# Antibody substitutions against a DUF2188 domain-containing protein

A phenylalanine on a helix marks one side of this site on a bacterial DUF2188 domain-containing protein. Beside it runs a loop bearing leucine and proline, and beyond that lie strands presenting arginine and another leucine. All structures and binding effects described here are computed predictions, not measurements.

Target sequence: MKPLETEYKGWTIRVITRSTGRAWSALVEAWPPGKSGDKNAELVPYNTTSQNEKAAQEAGRMAAVRFIDAKTAGDEKPAKK

Starting antibody Fv: VH: QVQLQQPGAELVKPGTSMKLSCKASGYTLGFEASHWVKQRPGQGLEWIGMIIFFVGLAKYNENFKSKATLTVDKSSSTAYMQFSSLTSEDSAVYYCVRLDVYSPYSENFEIYWGQGTTLTVSS VL: DIVLTQSPASLAVSLGQRATISCRASESLSYGGLNFLHWYQQKPGQPPKLLIFRGSNLQSGIPVRFSGSGSRTDFTLTINPVEADDVATYYCHQFLYTRSTFGSGTKLEIK

Backbone model:
Amino acid sequence: MKPLETEYKGWTIRVITRSTGRAWSALVEAWPPGKSGDKNAELVPYNTTSQNEKAAQEAGRMAAVRFIDAKTAGDEKPAKK
Amino acid sequence: QVQLQQPGAELVKPGTSMKLSCKASGYTLGFEASHWVKQRPGQGLEWIGMIIFFVGLAKYNENFKSKATLTVDKSSSTAYMQFSSLTSEDSAVYYCVRLDVYSPYSENFEIYWGQGTTLTVSS
Amino acid sequence: DIVLTQSPASLAVSLGQRATISCRASESLSYGGLNFLHWYQQKPGQPPKLLIFRGSNLQSGIPVRFSGSGSRTDFTLTINPVEADDVATYYCHQFLYTRSTFGSGTKLEIK
Repeated sequence: MKPLETEYKGWTIRVITRSTGRAWSALVEAWPPGKSGDKNAELVPYNTTSQNEKAAQEAGRMAAVRFIDAKTAGDEKPAKK
Repeated sequence: QVQLQQPGAELVKPGTSMKLSCKASGYTLGFEASHWVKQRPGQGLEWIGMIIFFVGLAKYNENFKSKATLTVDKSSSTAYMQFSSLTSEDSAVYYCVRLDVYSPYSENFEIYWGQGTTLTVSS
Repeated sequence: DIVLTQSPASLAVSLGQRATISCRASESLSYGGLNFLHWYQQKPGQPPKLLIFRGSNLQSGIPVRFSGSGSRTDFTLTINPVEADDVATYYCHQFLYTRSTFGSGTKLEIK
């Protein structure tokens, strides 16, 4: 399966799946808005395994969504006073 | 049992470049990564950077970006750190650290430290 | 990068007493309800040895007289009771995202 690339809140998400024998895991990367490229990638916490590759990819994507939400929770500011 | 092999000591002249190695045996983790840590005599620990074997993704402490290049050989489970143009300030013990990328998030935090390479840069 | 401020720089404690070492992070080390702050012991000529991971979890093989507490930005390593074998330097370490940092260290001595 090709790596998943998608966007969430202007962040780029990439999910790369790998078999771990009888299970699947994912390496999950995220780039802040406007910061594409390998040097700007952040590793997203992902500590579960899945029974198939598609499930691992979706779990990785959701981990990235949660990571981005946590990173942006304090960035929601009133526009101007 | 995971074991890491680093050369015990290296003596080099200023201005040279060199490559330190760290070979793992008994390693079976999924997303293998290697970190490197510098410690000058009598000083604290300084993180240099990390590299993920599977994808070759490397991250560096900004203070070391121009000094060190991290590479890996997946077939031998060996991590390398190459120095550019050594100075006396590079004299230190260099530890390699091996773990799964997600080990810090796992139920048990499995992390393996090498015994360190003592690098002496002297004219 | 996340700065770890460790205090005190050195500490002298009598055998059988309690030692307390503090680590403060420049930003929260919490993610998903977990705290990504770790404690190491280092003796001269040896690599660091992991004592406590994720704030309060005792590493396998480490005596129960070592304990960790705290959350978010403020963390504490407690050694109680202090024994002669505990003479070492102690470091806090954060590894939450792609980058890692260490505290400056606390040297523990027996007085």

Numbering is sequential along each chain, and antibody residues are labelled heavy or light. Initially, heavy Phe31 lies on the target's strands, heavy Tyr102 and Tyr105 follow its loop, and light Tyr31 and Tyr97 meet its helical Phe67.

## Light Tyr97→Asp

The light Tyr97→Asp candidate is predicted to bind about as well as the starting design. In CDR-L3, tyrosine rests against target Phe67, whereas aspartate finds no lasting partner. That ring contact appears dispensable here, but the substitution is not kept.

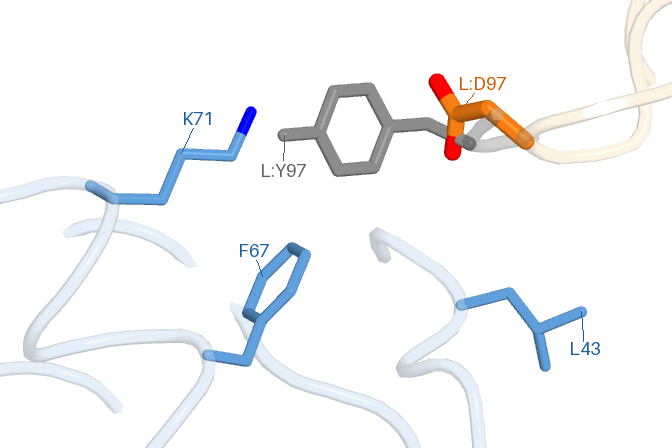
Light Tyr97→Asp, with the old side chain gray, the new one orange, and target Leu43, Phe67 and Lys71 blue. Throughout, dashed lines are the polar contacts of just the one model drawn; only those that persist from model to model count as bonds in the text.

## Heavy Tyr105→Lys and light Tyr97→His

Introducing heavy Tyr105→Lys and light Tyr97→His lowers predicted affinity. Histidine preserves the contact with target Phe67, but the CDR-H3 lysine loses tyrosine's hold on target Pro45 and Asn47, and the antibody shifts. Lost loop packing is a plausible cause, although neither substitution is isolated.

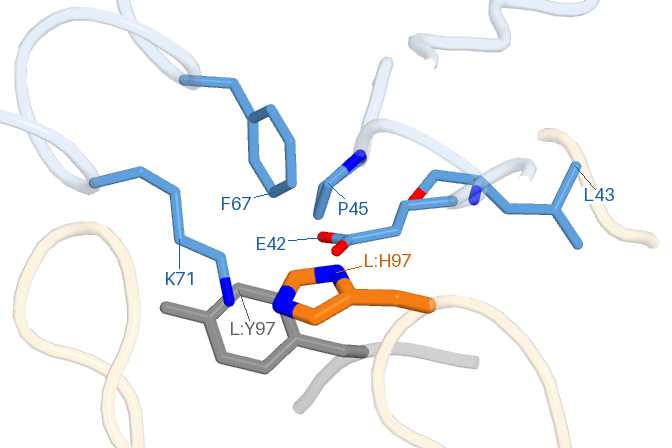
Light Tyr97→His near target Phe67 and Lys71.

## Heavy Phe31→Tyr and Lys59→Phe

With heavy Phe31→Tyr and Lys59→Phe, modelled binding ends up far worse. Beforehand, heavy Phe31 covers target Arg18 and Ser25 through Leu27, while heavy Lys59 hydrogen-bonds to the backbone of target Asp38, Lys39 and Ala41. A phenylalanine side chain cannot donate those bonds, but the candidate cannot be placed reliably, so the cause remains uncertain.

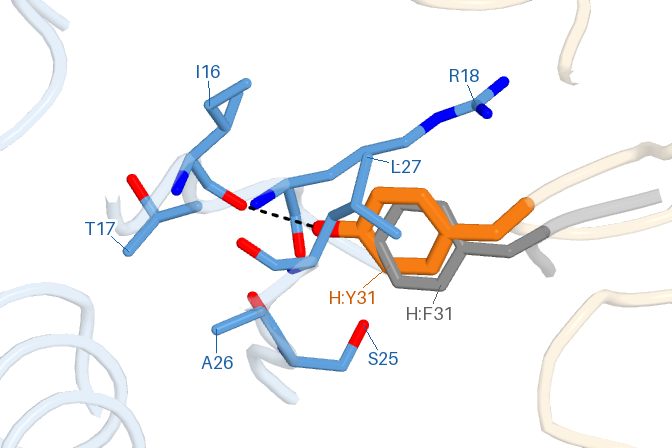
Heavy Phe31→Tyr near target Arg18, Ser25 and Leu27.

## Heavy Ile52→Val and Leu57→Tyr

Heavy Ile52→Val with Leu57→Tyr represents essentially no predicted change from the running best. Both original CDR-H2 residues only graze the target. Valine makes no stable contact, while tyrosine hydrogen-bonds to the backbone of target Ala41 and Leu43, perhaps merely replacing bonds to water. Neither is retained.

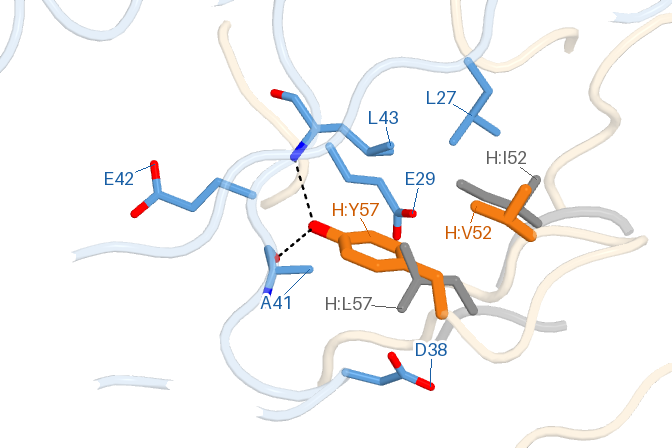
Heavy Ile52→Val and Leu57→Tyr near target Leu27, Ala41 and Leu43.

## Light Ser100→Arg

On evaluation, light Ser100→Arg helps predicted binding and becomes the running best. Neither side chain at this CDR-L3 position steadily touches the target, suggesting an indirect effect. Heavy Met50 gains packing against target Leu43, and light Phe36 against target Pro45. Heavy Lys59 trades backbone bonds to target Lys39 and Ala41 for a salt bridge with target Glu29, while heavy Val55 leaves target Leu27.

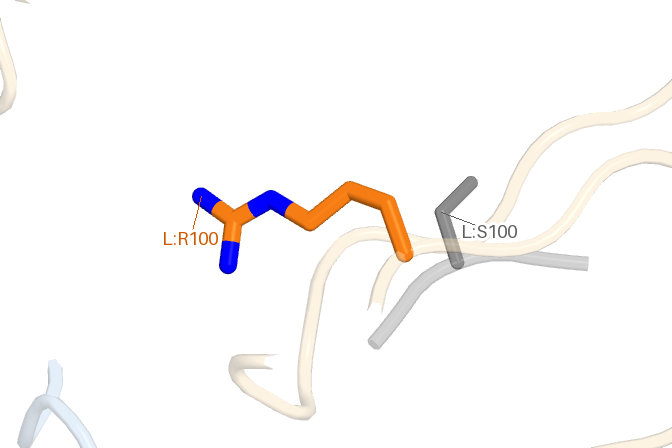
Light Ser100→Arg, with no target residue near enough to show.

## Heavy Ile52→Trp

Heavy Ile52→Trp is expected to leave the antibody far less able to bind. Both side chains contact target Leu27 and Leu43, but heavy Tyr105 now loses target Pro45. The bulky indole may disturb the neighbouring fit, though the contacts hardly explain so large a loss.

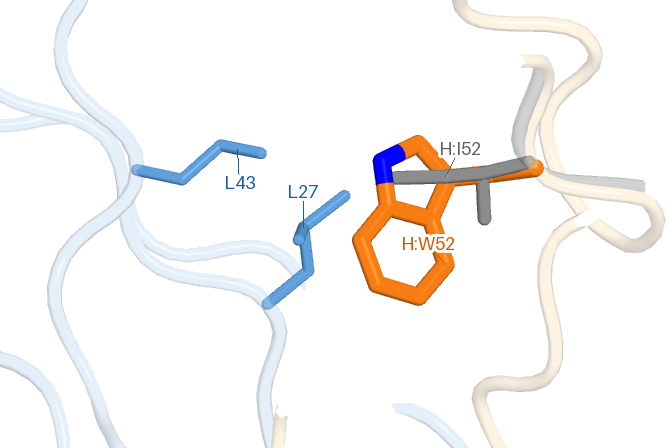
Heavy Ile52→Trp beside target Leu27 and Leu43.

## Light Tyr31→Asp and Tyr97→Arg

Introducing light Tyr31→Asp and Tyr97→Arg sharply lowers computed affinity. In the running best, light Tyr31 of CDR-L1 lies against target Pro45, Phe67 and Ala70 and hydrogen-bonds to the Phe67 backbone; aspartate only brushes Ala70. Arginine replaces a hydrogen bond to target Lys71 with a nearby like charge. Lost hydrophobic cover and repulsion may both contribute.

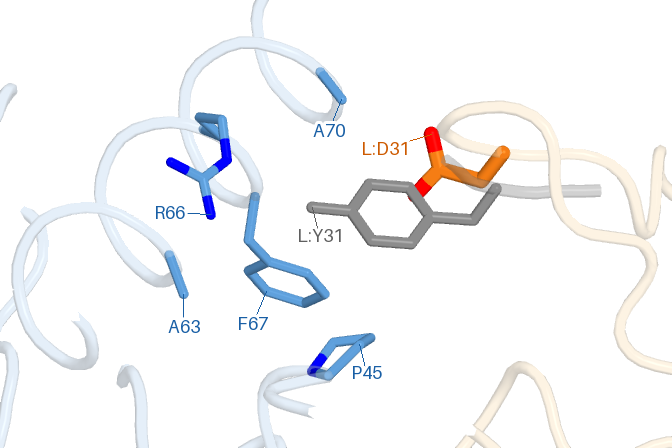
Light Tyr31→Asp near target Pro45, Phe67 and Ala70.

## Heavy Phe31→Trp and Tyr102→Leu

With heavy Phe31→Trp and Tyr102→Leu, predicted binding ends up better, and both carry forward. The larger CDR-H1 ring extends across the strands to target Ile16 and Thr17 and hydrogen-bonds to target Ser25. Heavy position 102 makes only glancing contacts before and after. Tryptophan therefore seems the likelier contributor, but the pairing leaves this unresolved.

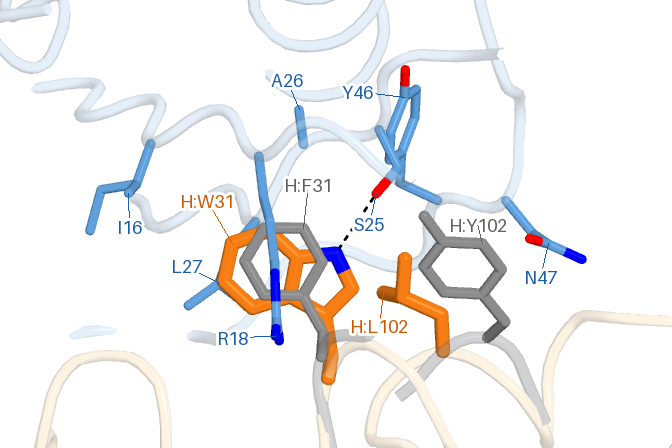
Heavy Phe31→Trp and Tyr102→Leu near target Ile16, Ser25, Leu27 and Asn47.

## Light Tyr31→Ile and Tyr97→Phe

Light Tyr31→Ile with Tyr97→Phe is a predicted regression from the running best. Isoleucine still meets target Phe67 and Ala70 but gives up target Pro45 and the backbone hydrogen bond. Phenylalanine maintains packing against target Lys71, which points tentatively to isoleucine's shorter reach.

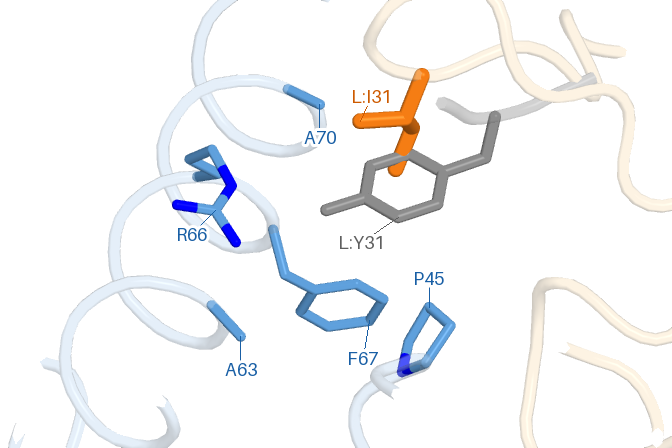
Light Tyr31→Ile near target Pro45, Phe67 and Ala70.

## Heavy Leu57→Asn and light Tyr31→Met

Evaluated together, heavy Leu57→Asn and light Tyr31→Met hurt modelled binding. Asparagine gains a hydrogen bond to target Asp38. Methionine retains tyrosine's packing partners but lacks its bond to the target Phe67 backbone, suggesting that hydrophobic contact alone does not replace tyrosine here.

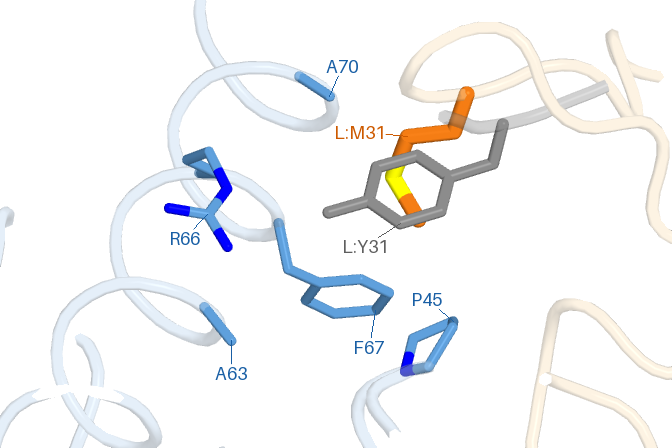
Light Tyr31→Met near target Pro45, Phe67 and Ala70.

## Heavy Gly30→Pro and light Phe36→Tyr

Heavy Gly30→Pro with light Phe36→Tyr is expected to leave the antibody better able to bind, and becomes the running best. Proline keeps the backbone bond to target Arg18, adds contact with target Thr20 and may stiffen CDR-H1. Light Tyr36 rests on target Pro45 as phenylalanine does. Elsewhere, heavy Leu102 gains packing against target Leu27 and a backbone bond to target Asn47. Either substitution could be responsible.

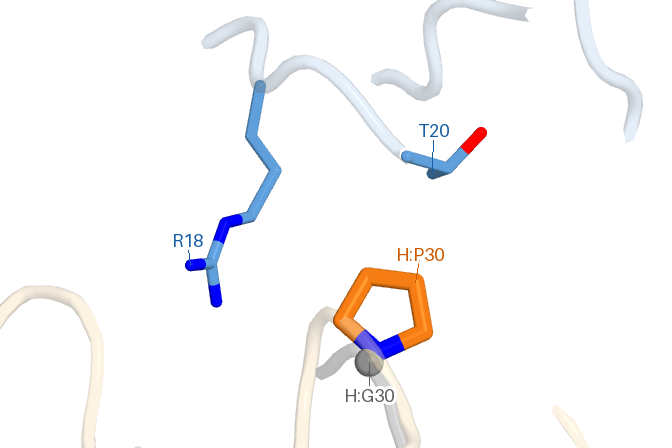
Heavy Gly30→Pro beside target Arg18 and Thr20.

## Heavy Ser106→Phe and light Tyr97→Lys

Introducing heavy Ser106→Phe and light Tyr97→Lys greatly lowers predicted affinity. Phenylalanine presses against target Asn47, which serine only skims, and heavy Leu102 loses its hold on that residue. Lysine exchanges a hydrogen bond to target Lys71 for a salt bridge with target Glu42. The new contacts apparently fail to offset those displaced.

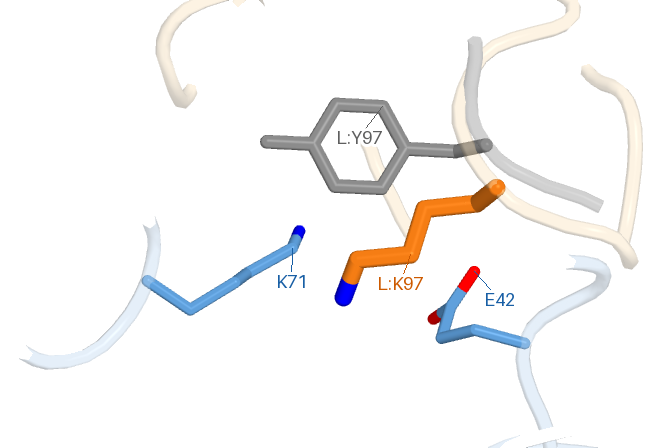
Light Tyr97→Lys near target Glu42 and Lys71.

## Heavy Phe54→Leu

As for heavy Phe54→Leu, computed binding ends up worse. This CDR-H2 position still touches target Met1 and Arg18, but heavy Trp31 loses packing against target Ser25, as does heavy Leu102 against target Leu27. A flat ring may suit arginine better and support the surrounding fit.

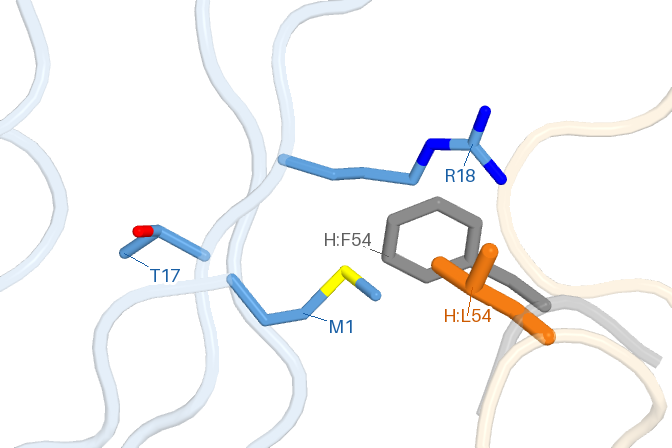
Heavy Phe54→Leu near target Met1 and Arg18.

## Heavy Ser106→Leu and light Thr98→Gln

Heavy Ser106→Leu with light Thr98→Gln marks a large predicted regression. Threonine hydrogen-bonds to target Glu42 and the target Leu43 backbone; the longer glutamine reaches the target Lys39 backbone instead. Heavy position 106 stays peripheral, yet heavy Leu102 loses target Leu27 and Asn47. Disruption of either CDR could explain the decline.

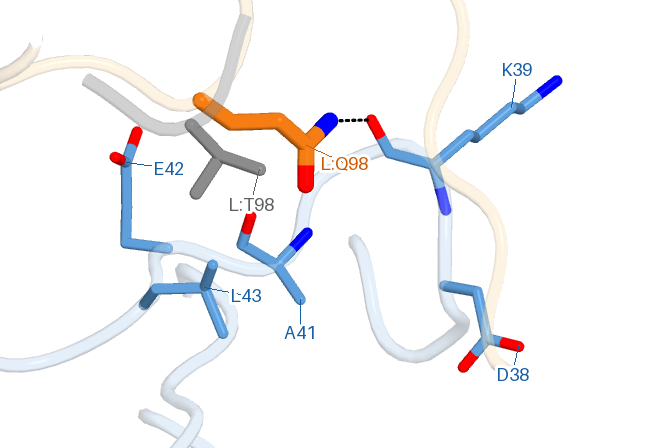
Light Thr98→Gln near target Lys39, Glu42 and Leu43.

## Heavy Phe54→Pro and Tyr105→Trp

Assessed together, heavy Phe54→Pro and Tyr105→Trp hurt predicted binding. Proline keeps target Arg18 but loses target Met1, while tryptophan keeps target Pro45 and swaps Tyr46 for Asn47 on the same loop. Heavy Trp31 and Leu102 also lose contacts, suggesting a broader loosening.

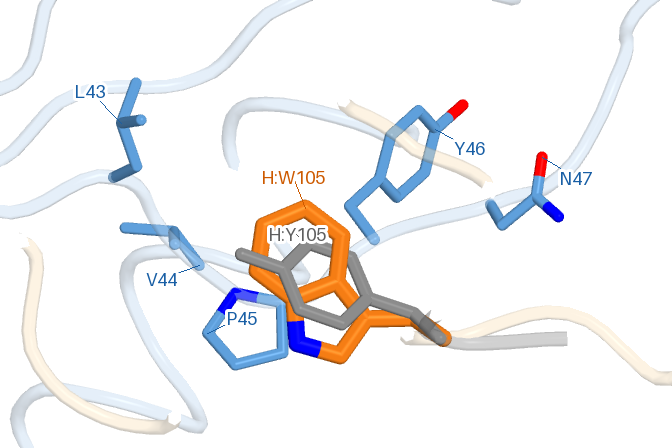
Heavy Tyr105→Trp near target Pro45, Tyr46 and Asn47.

## Heavy Tyr27→Trp and Trp31→Thr

Heavy Tyr27→Trp with Trp31→Thr is predicted to leave the antibody far less able to bind. Threonine scarcely reaches target Arg18, abandoning the broad strand surface that tryptophan covers. Heavy position 27 has no stable contact in either form, so the vacated surface is the likelier explanation.

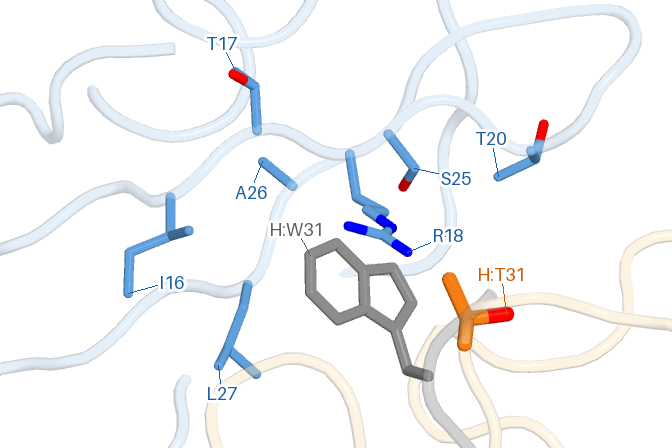
Heavy Trp31→Thr near target Ile16, Arg18, Ser25 and Leu27.

## Heavy Tyr105→Trp

Introducing heavy Tyr105→Trp alone lowers modelled affinity. Tyrosine covers target Pro45 and Tyr46, whereas tryptophan spans target Val44 through Asn47 and bonds to the latter through its backbone. However, heavy Leu102 loses target Leu27 and Asn47, so the larger ring seems to gain at its neighbour's expense.

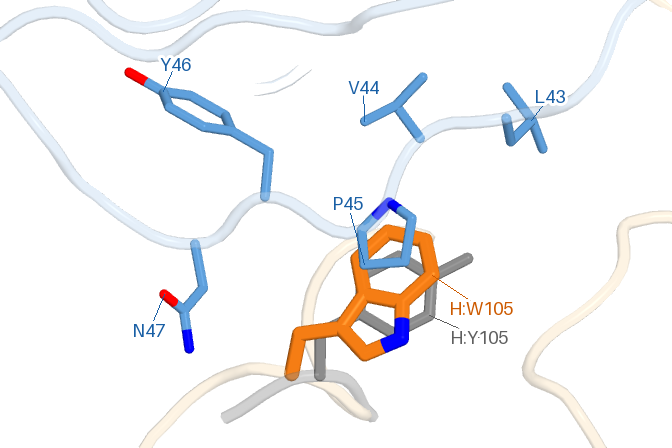
Heavy Tyr105→Trp alongside target Leu43 through Asn47.

## Heavy Tyr27→Gln

With heavy Tyr27→Gln, predicted binding ends up about as before, and the running best stands. Neither residue at this CDR-H1 position engages the target steadily, which probably explains the tolerance.

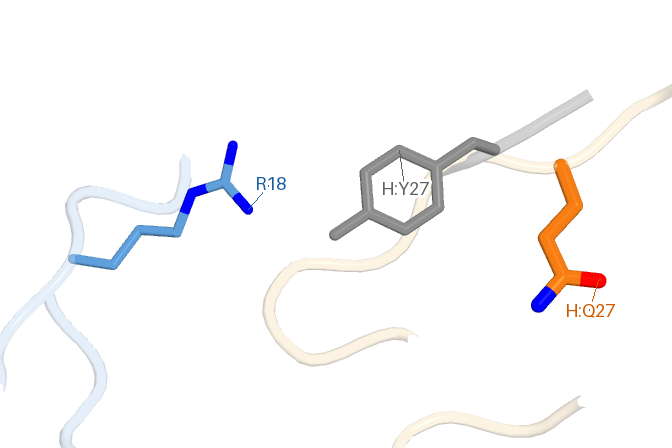
Heavy Tyr27→Gln with target Arg18.

## The final design and what the target favors

The best design combines heavy Gly30→Pro, Phe31→Trp and Tyr102→Leu with light Phe36→Tyr and Ser100→Arg. It is predicted to bind far better than the starting antibody, with a confidently modelled interface.

Final sequence: VH: QVQLQQPGAELVKPGTSMKLSCKASGYTLPWEASHWVKQRPGQGLEWIGMIIFFVGLAKYNENFKSKATLTVDKSSSTAYMQFSSLTSEDSAVYYCVRLDVLSPYSENFEIYWGQGTTLTVSS VL: DIVLTQSPASLAVSLGQRATISCRASESLSYGGLNYLHWYQQKPGQPPKLLIFRGSNLQSGIPVRFSGSGSRTDFTLTINPVEADDVATYYCHQFLYTRRTFGSGTKLEIK

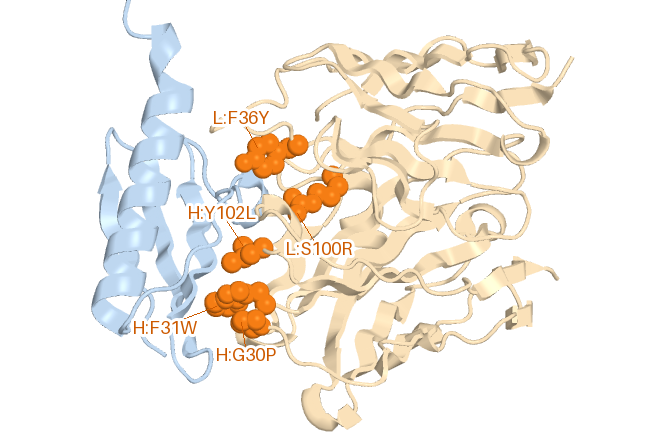
The final complex, with the target pale blue, the antibody pale orange, and side chains that differ from the start as orange spheres.

On the target's strands, the predictions favor a broad aromatic at heavy 31, with tryptophan in the best design, supported by heavy Pro30 and a ring at heavy 54 around target Arg18. Along the target's loop, they favor heavy Tyr105 on Pro45, heavy Leu102 free to reach Asn47, and short, polar light Thr98 at Glu42. At target Phe67, they favor light Tyr31, which supplies both packing and a hydrogen bond. Light Arg100 appears to help indirectly, accompanied by a salt bridge from heavy Lys59 to target Glu29.

The predictions disfavor tryptophan at heavy 52 or 105 and leucine at heavy 54. Less certainly, because the evidence comes from paired substitutions, they argue against shrinking heavy 31, enlarging heavy 106, replacing light Tyr31 or Thr98, and placing positive charge at light 97. Overall, they favor new contacts that leave the neighbouring fit intact.